The target was the bacterial nucleoid-associated protein HY743_03165.

Target sequence: MGRAFREGGTPVKNLSGLMKQAQKLQSKMAEMQAEVGNRTVTAQAGGGMVEAVVNGRLELVSLRIDPEVANPDDVDMLQDLILAAVNEMQIPGLF

Starting antibody Fv, with heavy (HC) and light (LC) chains each numbered sequentially: VH: QVQLQESGPGLVAPSQSLSITCTVSGFSDSGRRENWVRQPPGKGLEWLGMILTDGRTNYNSALKSRLSISKDNSKSQVFLKMNSLHTDDTARYYCARFRRLGFDYWGQGTTLTVSS VL: DIVLTQSPASLSASVGETVTITCRASGNVGNVVAWYQQKQGKSPQLLVYYVSKPADGVPSRFSGSGSGTQYSLKINSLQPEDFGSYYCQHAFFKEFTFGGGTKLEIK

Predicted structure:
Amino acid sequence: MGRAFREGGTPVKNLSGLMKQAQKLQSKMAEMQAEVGNRTVTAQAGGGMVEAVVNGRLELVSLRIDPEVANPDDVDMLQDLILAAVNEMQIPGLF
Amino acid sequence: QVQLQESGPGLVAPSQSLSITCTVSGFSDSGRRENWVRQPPGKGLEWLGMILTDGRTNYNSALKSRLSISKDNSKSQVFLKMNSLHTDDTARYYCARFRRLGFDYWGQGTTLTVSS
Amino acid sequence: DIVLTQSPASLSASVGETVTITCRASGNVGNVVAWYQQKQGKSPQLLVYYVSKPADGVPSRFSGSGSGTQYSLKINSLQPEDFGSYYCQHAFFKEFTFGGGTKLEIK
Repeated sequence: MGRAFREGGTPVKNLSGLMKQAQKLQSKMAEMQAEVGNRTVTAQAGGGMVEAVVNGRLELVSLRIDPEVANPDDVDMLQDLILAAVNEMQIPGLF
Repeated sequence: QVQLQESGPGLVAPSQSLSITCTVSGFSDSGRRENWVRQPPGKGLEWLGMILTDGRTNYNSALKSRLSISKDNSKSQVFLKMNSLHTDDTARYYCARFRRLGFDYWGQGTTLTVSS
Repeated sequence: DIVLTQSPASLSASVGETVTITCRASGNVGNVVAWYQQKQGKSPQLLVYYVSKPADGVPSRFSGSGSGTQYSLKINSLQPEDFGSYYCQHAFFKEFTFGGGTKLEIK
């Protein structure tokens, strides 16, 4: 502890209790981060032709593509739809 | 050849409910994303909603509380229900198939008049 | 909600002229923009999808262009059968929106 405790005055008197509370807080924060990271949001592009699911860690969990937009001759169109679905998950208030 | 045909009541009183049926026929009926679009007399087009291939629905958020879209695959039919009708709901109602990122087939539409 | 603003609201032109109708989106619509023609008393017909791809059977005098929030439909060498109303439409998200329409009258 760089600076001494304010009211405690003595590092030895409060050190064991503070270290225990710090470890408890660290464990609690890790649990909260894991819970937020596991939440998912779904977005669609092209009226549901592409559907993307992203979690709170910003990982793409799943991607569904309707066969009607999966034509080899229209790869650029499919790429734009995928980007649209994934990027629209950046909506404020997500998670 | 894909064909869509709407059928509905024609005339309905205010505060009552509308039920319109779209009958789909033809051999190229994969990827069924039927949509409802309406057009008041002398005005533009307004999208109402869509039913996805898996039966989920997307609605115009301004009308969502009054709309219900459903289908019966065994009869190749899609249904539009609209509650609490107003005179402003007077319009021609179309069903249309959404494919290749556009409405490539449209029915002839059916006219609904909401009048007391 | 995305709003599509078409201009002009109405347009008069002569056979053989070239006209351009514009569609401005209030936000990014990812190039998922279509154009429709509606002749008086008829159902709409798809002209163009995904900005510039022609629908089946559409004459080459119809062409679409644009990106971002600005899109256009161009009609080269206007024909008598081209009069009517034109609508842009986006299909970017799960909700779709039509533009307000442009009425094209032939002089």

Every structure and effect on binding here came from a computer model's predictions, not from measurement.

In this model, asparagine in place of HC Arg33 (CDR-H1) appeared to leave binding no better or worse. The arginine had formed a salt bridge with target Asp66 and hydrogen bonds to the target backbone at Gly47 and Gly48. Asparagine kept only the packing against target Met49. Neighbours may have compensated, since HC Thr53 now hydrogen-bonded to Asp66, HC Asn58 bonded to the Gly47 backbone, and HC Leu52 rested on Gly48. The starting design remained the incumbent.

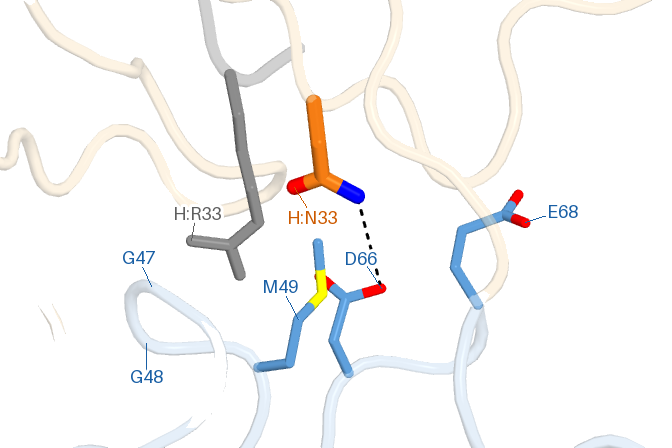
Asparagine (orange) in place of HC Arg33 (gray), with target Gly47, Gly48, Met49, Asp66 and Glu68 in blue. Dashes in these pictures mark polar contacts in a single prediction; the text goes by what most predictions agree on, which may be fewer bonds.

Benchmarked against the incumbent, the variant with arginine in place of HC Ser30 ranked about equally for predicted binding. Neither residue made lasting contact from this CDR-H1 position, so the added charge apparently had no partner. Elsewhere, LC Phe96 lost its packing against target Gly46.

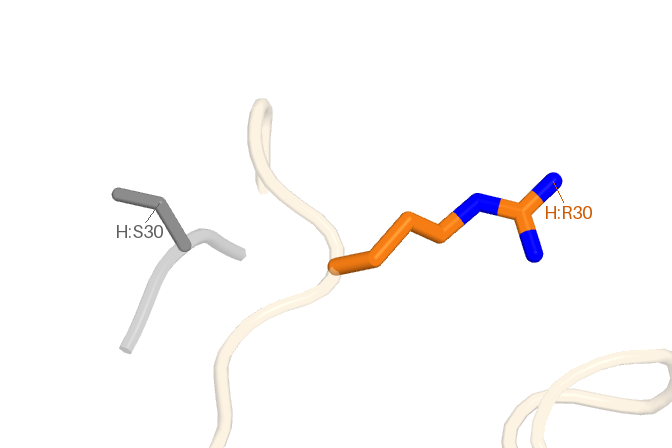
Arginine in place of HC Ser30, with the old binder laid onto the new pose.

With tyrosine in place of HC Gly31, also in CDR-H1, engagement with the target was predicted to be preserved. Glycine had only grazed target Glu68, whereas the ring lay against it. An aromatic ring on a charged side chain buries little hydrophobic surface, which may be why the contact added nothing.

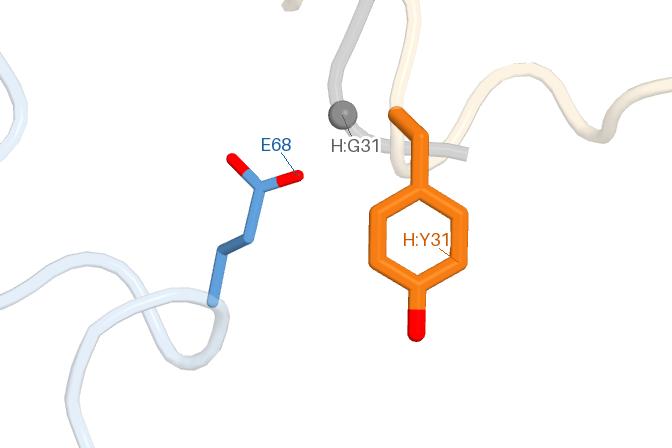
Tyrosine in place of HC Gly31, beside target Glu68.

Valine in place of HC Gly31 gave an equally effective binder in the model. Valine found no stable partner, while LC Ala91 gained a backbone hydrogen bond with target Gly47 and LC Phe96 came off target Gly46. With glycine, tyrosine and valine all level, this position seemed to matter little.

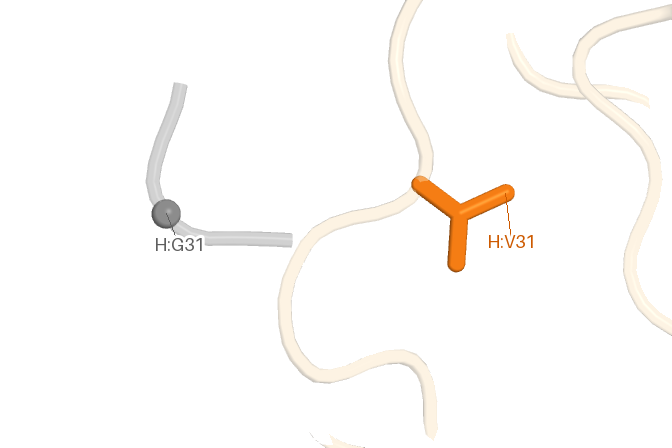
Valine in place of HC Gly31, with the old binder superimposed on the new pose.

Tryptophan in place of LC Phe92 (CDR-L3) appeared to make modelled binding neither better nor worse. Both residues sat against target Ala84 and shared a backbone-to-backbone hydrogen bond with target Gly46, so the larger ring probably just did the same job. HC Arg33 also picked up packing against target Asp66.

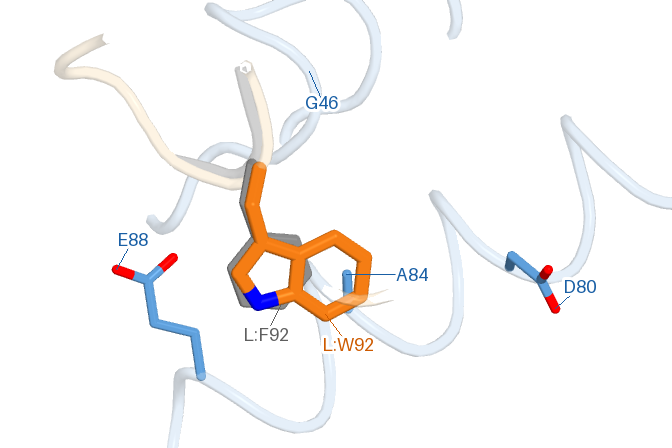
Tryptophan in place of LC Phe92, with target Gly46, Asp80, Ala84 and Glu88.

A variant with tyrosine in place of both HC Phe98 (CDR-H3) and LC Phe93 (CDR-L3) ranked level with the incumbent for predicted binding. HC Tyr98 still covered target Gly46 and Met49 and added a hydrogen bond to the Gly46 backbone. LC Tyr93 kept the backbone bond with target Gly47 and the contact with target Glu88. A hydroxyl gives up water to bond at an interface, so the net gain may have been negligible.

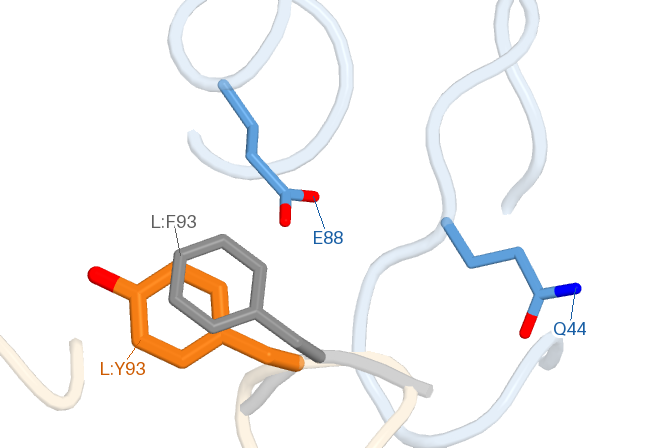
Tyrosine in place of LC Phe93, with target Gln44 and Glu88.

When the binder took on serine in place of HC Arg99 (CDR-H3), its predicted engagement was enhanced. The arginine had lain against target Glu68 and formed a salt bridge with it, while serine only brushed Glu68 and target Met49. However, HC Arg32 now formed salt bridges with target Asp66 and Glu68. Plausibly, removing one arginine let a better-placed one reach this acidic loop. This variant became the incumbent.

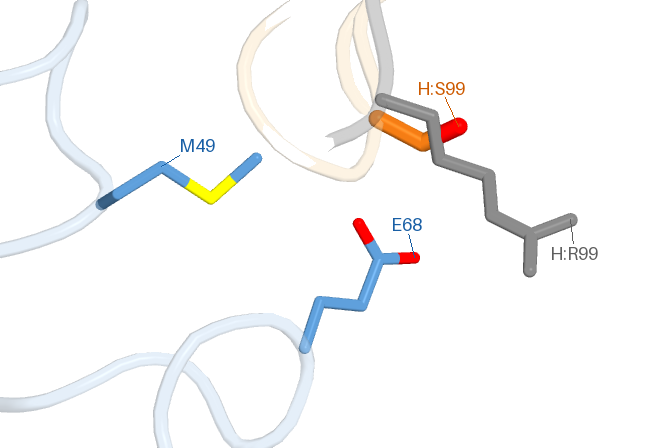
Serine in place of HC Arg99, with target Met49 and Glu68.

As a variant of the new incumbent, tyrosine in place of LC Phe93 was computed to be an equally effective binder. The backbone bond with target Gly47 survived, but the packing against target Glu88 went, suggesting that the ring's contact there was worth little.

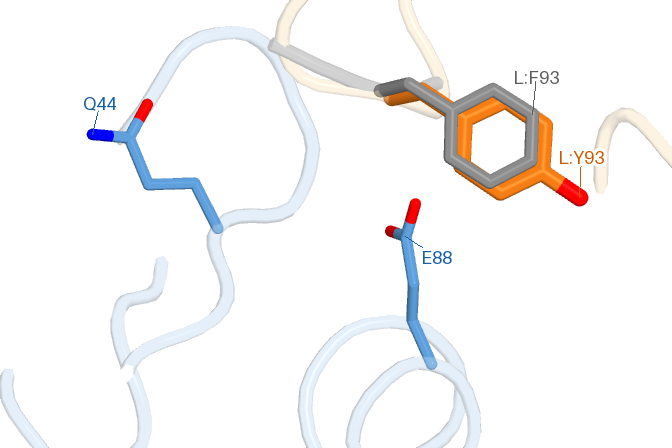
Tyrosine in place of LC Phe93, near target Gln44 and Glu88.

In the model, glutamine in place of HC Leu52 (CDR-H2) left binding about where it was. Leucine had skimmed target Gln44 and Gly47, and glutamine did likewise while also grazing target Gly48. HC Arg32 lost its salt bridge with target Asp66. Position 52 was probably too loosely engaged for polarity to matter.

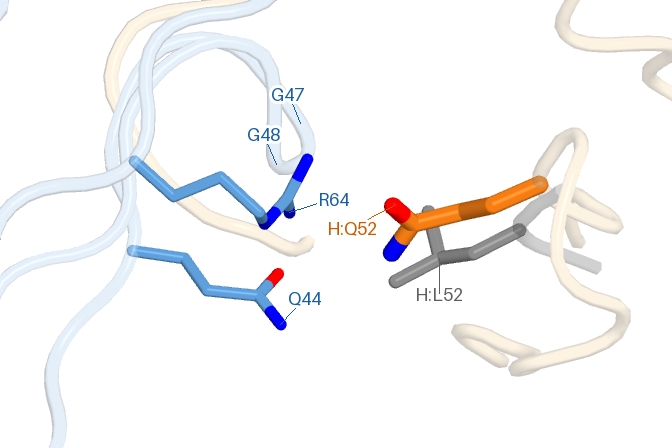
Glutamine in place of HC Leu52, with target Gln44, Gly47, Gly48 and Arg64.

Against the incumbent, the variant with leucine in place of HC Arg56 (CDR-H2) and proline in place of LC Phe92 ranked lower for predicted binding. Leucine removed a like charge near target Arg64 but gave up the salt bridge with target Glu51. Proline, which has no backbone NH, lost the hydrogen bond with target Gly46 and the packing against target Ala84. LC Phe96 also left Gly46, and HC Arg32 left target Asp66. New contacts from HC Ser99 to target Glu68 and HC Arg100 to target Asp74 evidently fell short. Either substitution, or both, could have been responsible.

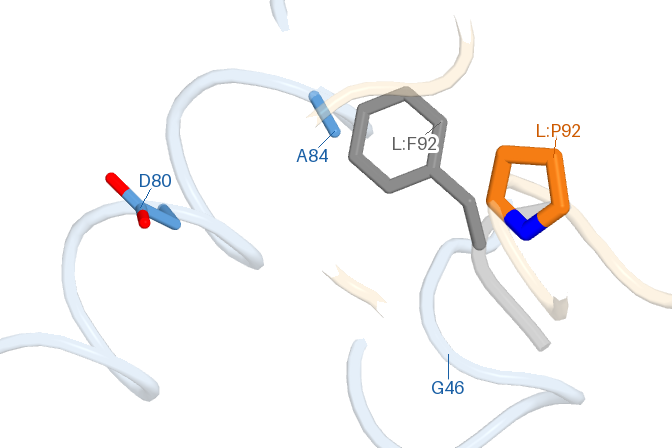
Proline in place of LC Phe92, with target Gly46, Asp80 and Ala84.

With tyrosine in place of HC Phe98 as the only substitution, engagement was expected to be preserved. This time the ring held target Met49 but not Gly46. LC Val32 gained contact with target Leu81, while the salt bridges from HC Arg32 to target Glu68 and HC Asp54 to target Arg64 disappeared. The contacts did not make clear why those losses cost nothing.

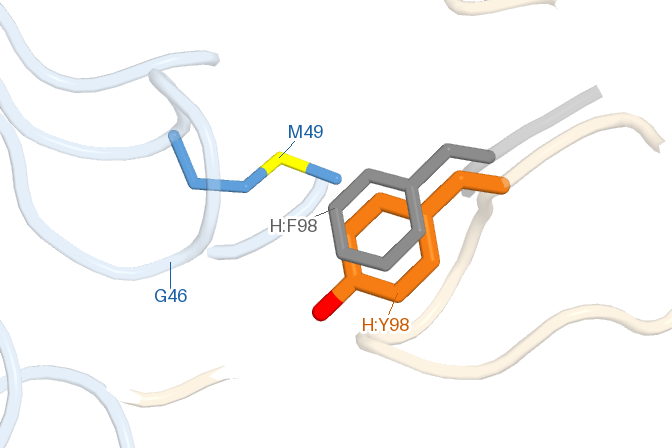
Tyrosine in place of HC Phe98, with target Gly46 and Met49.

Glycine in place of HC Leu101 (CDR-H3), together with tyrosine in place of LC Phe93, gave a binder predicted to be as effective as the incumbent. Leucine had nestled against target Gly46, Met49, Val69, Met77 and Leu81, whereas glycine scarcely reached Met77. LC Tyr93 left target Glu88 but made backbone bonds with target Gly46 as well as Gly47. HC Arg32 lost its salt bridges, HC Arg33 traded its bond to target Gly48 for a salt bridge with target Glu68, and HC Leu52 settled on Gly48. The gains may have offset the lost packing.

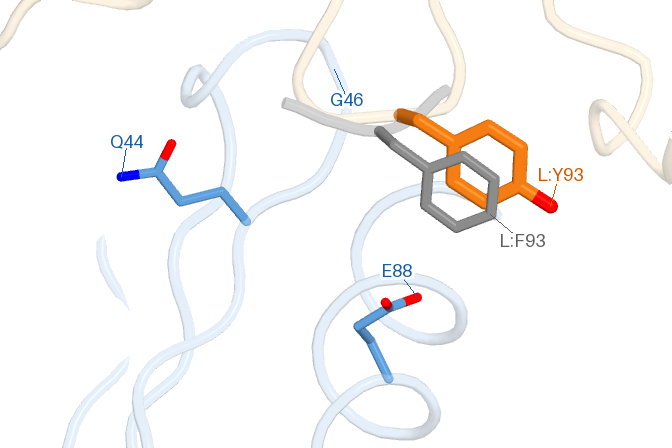
Tyrosine in place of LC Phe93, with target Gln44, Gly46 and Glu88.

Valine in place of HC Leu101 appeared to leave modelled binding unchanged. Valine made no lasting contact, but neighbouring HC Arg100 now lay against target Glu68, Val69 and Asn71. HC Arg32 lost target Asp66, and LC Phe93 lost target Glu88. As with glycine, rearrangement may have covered for a leucine that had looked important.

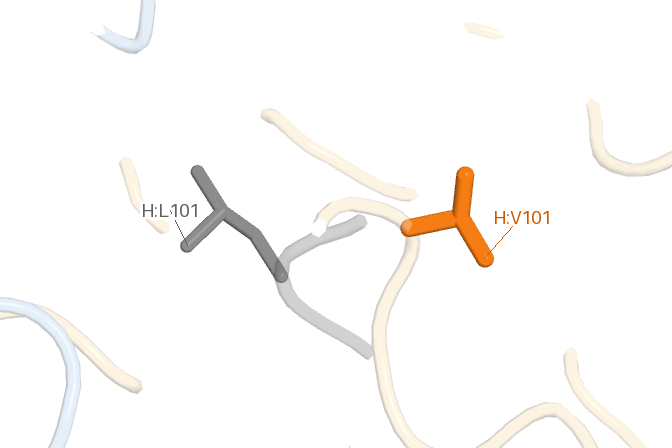
Valine in place of HC Leu101, with the old binder overlaid on the new pose.

Benchmarked against the incumbent, the variant with lysine in place of HC Arg100 (CDR-H3) and isoleucine in place of LC Phe93 ranked higher for predicted binding. Arginine had hardly touched target Met49 and Glu68, whereas the lysine's backbone hydrogen-bonded to Glu68. Isoleucine retained the backbone bond with target Gly47 and the packing against target Glu88. LC Asn31 gained a hydrogen bond to target Asp80, and HC Asp54 lost its salt bridge with target Arg64. The loops may have seated better, though neither substitution was tested alone. Both were carried forward.

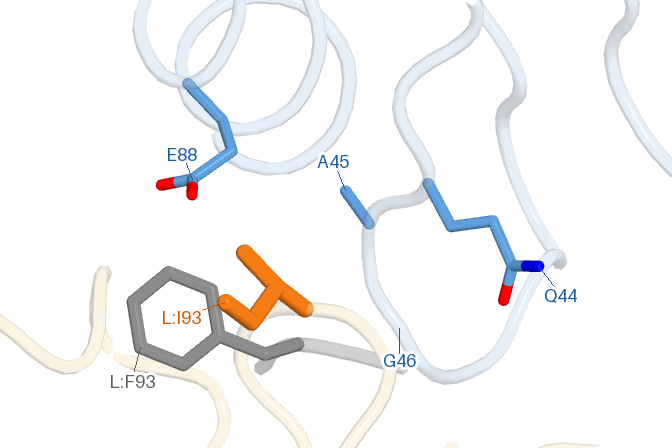
Isoleucine in place of LC Phe93, with target Gln44, Ala45, Gly46 and Glu88.

When the binder took on methionine in place of HC Leu52 and histidine in place of HC Phe98, its predicted engagement was impaired. Methionine stayed as peripheral as leucine. Histidine kept target Met49 but shifted from target Gly46 to Gly47, and LC Phe92 lost its backbone bond with Gly46. HC Leu101 came off Met49 and LC Lys53 off target Met77, although contacts formed with target Glu68, Asp73 and Leu81. A smaller, more polar ring may have unsettled the grip on the glycine loop, but the substitutions were not separated. The incumbent stayed.

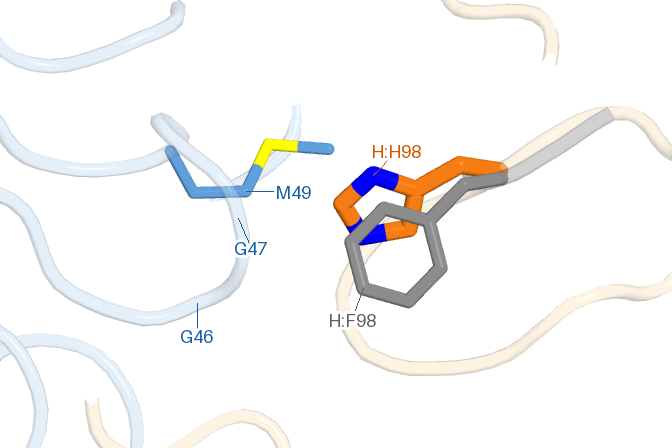
Histidine in place of HC Phe98, with target Gly46, Gly47 and Met49.

As a variant of the incumbent, tyrosine in place of LC Gly30 (CDR-L1) was predicted to be a stronger binder. Glycine had only grazed target Asp80. Tyrosine lay along the target helix over Leu83, Ala84 and Glu88 and hydrogen-bonded to Glu88. A ring with a polar tip probably suited this hydrophobic patch with an acidic edge. LC Phe92 moved from Ala84 to Glu88, while HC Leu101 and LC Lys53 lost contact with target Met49 and Met77, respectively. This variant became the incumbent.

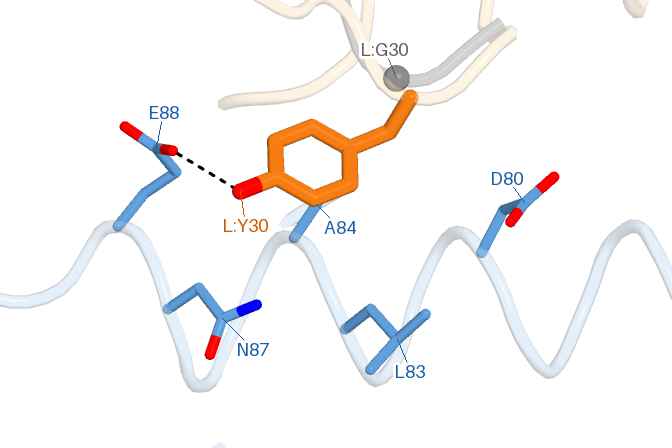
Tyrosine in place of LC Gly30, with target Asp80, Leu83, Ala84, Asn87 and Glu88.

In this model, arginine in place of LC Lys53 (CDR-L2) appeared to leave binding no better or worse. It kept the salt bridge with target Asp74, added another with target Asp76 and hydrogen-bonded to the backbone of target Asp73. Competition from water may have cancelled the value of these extra polar contacts, and the lysine was kept.

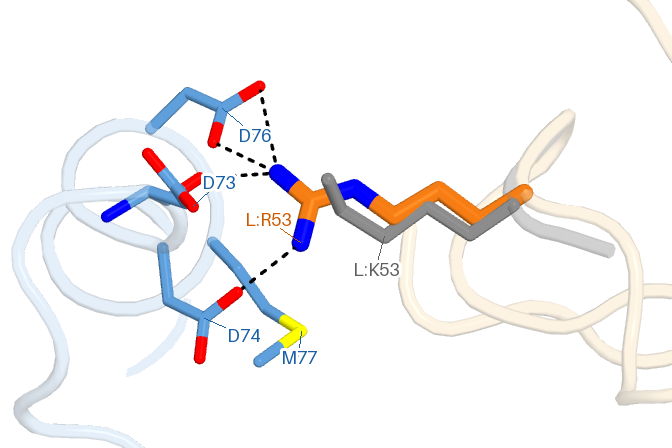
Arginine in place of LC Lys53, with target Asp73, Asp74, Asp76 and Met77.

The best design overall carried HC Ser99, HC Lys100, LC Tyr30 and LC Ile93. It ranked far above the start for predicted binding, with moderate confidence in its modelled interface.

Final sequence: VH: QVQLQESGPGLVAPSQSLSITCTVSGFSDSGRRENWVRQPPGKGLEWLGMILTDGRTNYNSALKSRLSISKDNSKSQVFLKMNSLHTDDTARYYCARFSKLGFDYWGQGTTLTVSS VL: DIVLTQSPASLSASVGETVTITCRASGNVYNVVAWYQQKQGKSPQLLVYYVSKPADGVPSRFSGSGSGTQYSLKINSLQPEDFGSYYCQHAFIKEFTFGGGTKLEIK

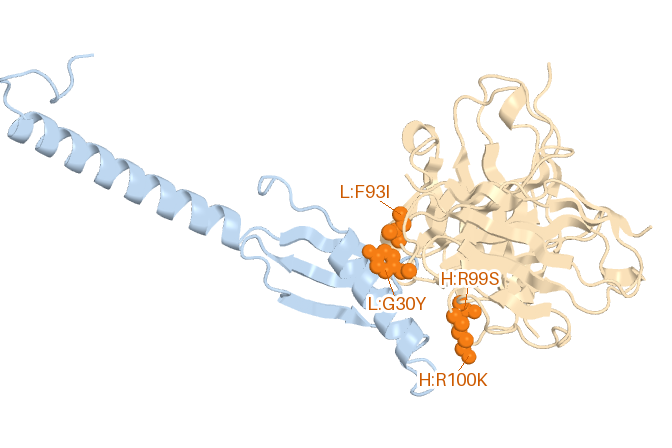
The final complex, with the target pale blue, the binder pale orange and side chains that differ from the start as orange spheres.

The predictions favored a binder that held the target's Gly46 to Gly48 loop through the backbone of LC residues 91 to 93, with HC Phe98 and LC Phe96 packed around it. Phenylalanine or tyrosine served at HC 98, and phenylalanine or tryptophan at LC 92. On the target helix, they favored tyrosine at LC 30, while LC Asn31 and LC Tyr50 bonded to target Asp80. Near target Asp66 and Glu68, placement of positive charge seemed to matter more than amount, with a small serine preferred at HC 99 and CDR-H1 arginines supplying the salt bridges. HC Lys100 and LC Ile93 were favored as a pair.

The combinations to avoid were HC Leu56 with LC Pro92, and HC Met52 with HC His98, both of which broke the backbone bond between LC 92 and target Gly46. Extra bulk at HC 30 or 31 and extra polar contacts from LC 53 brought no predicted benefit.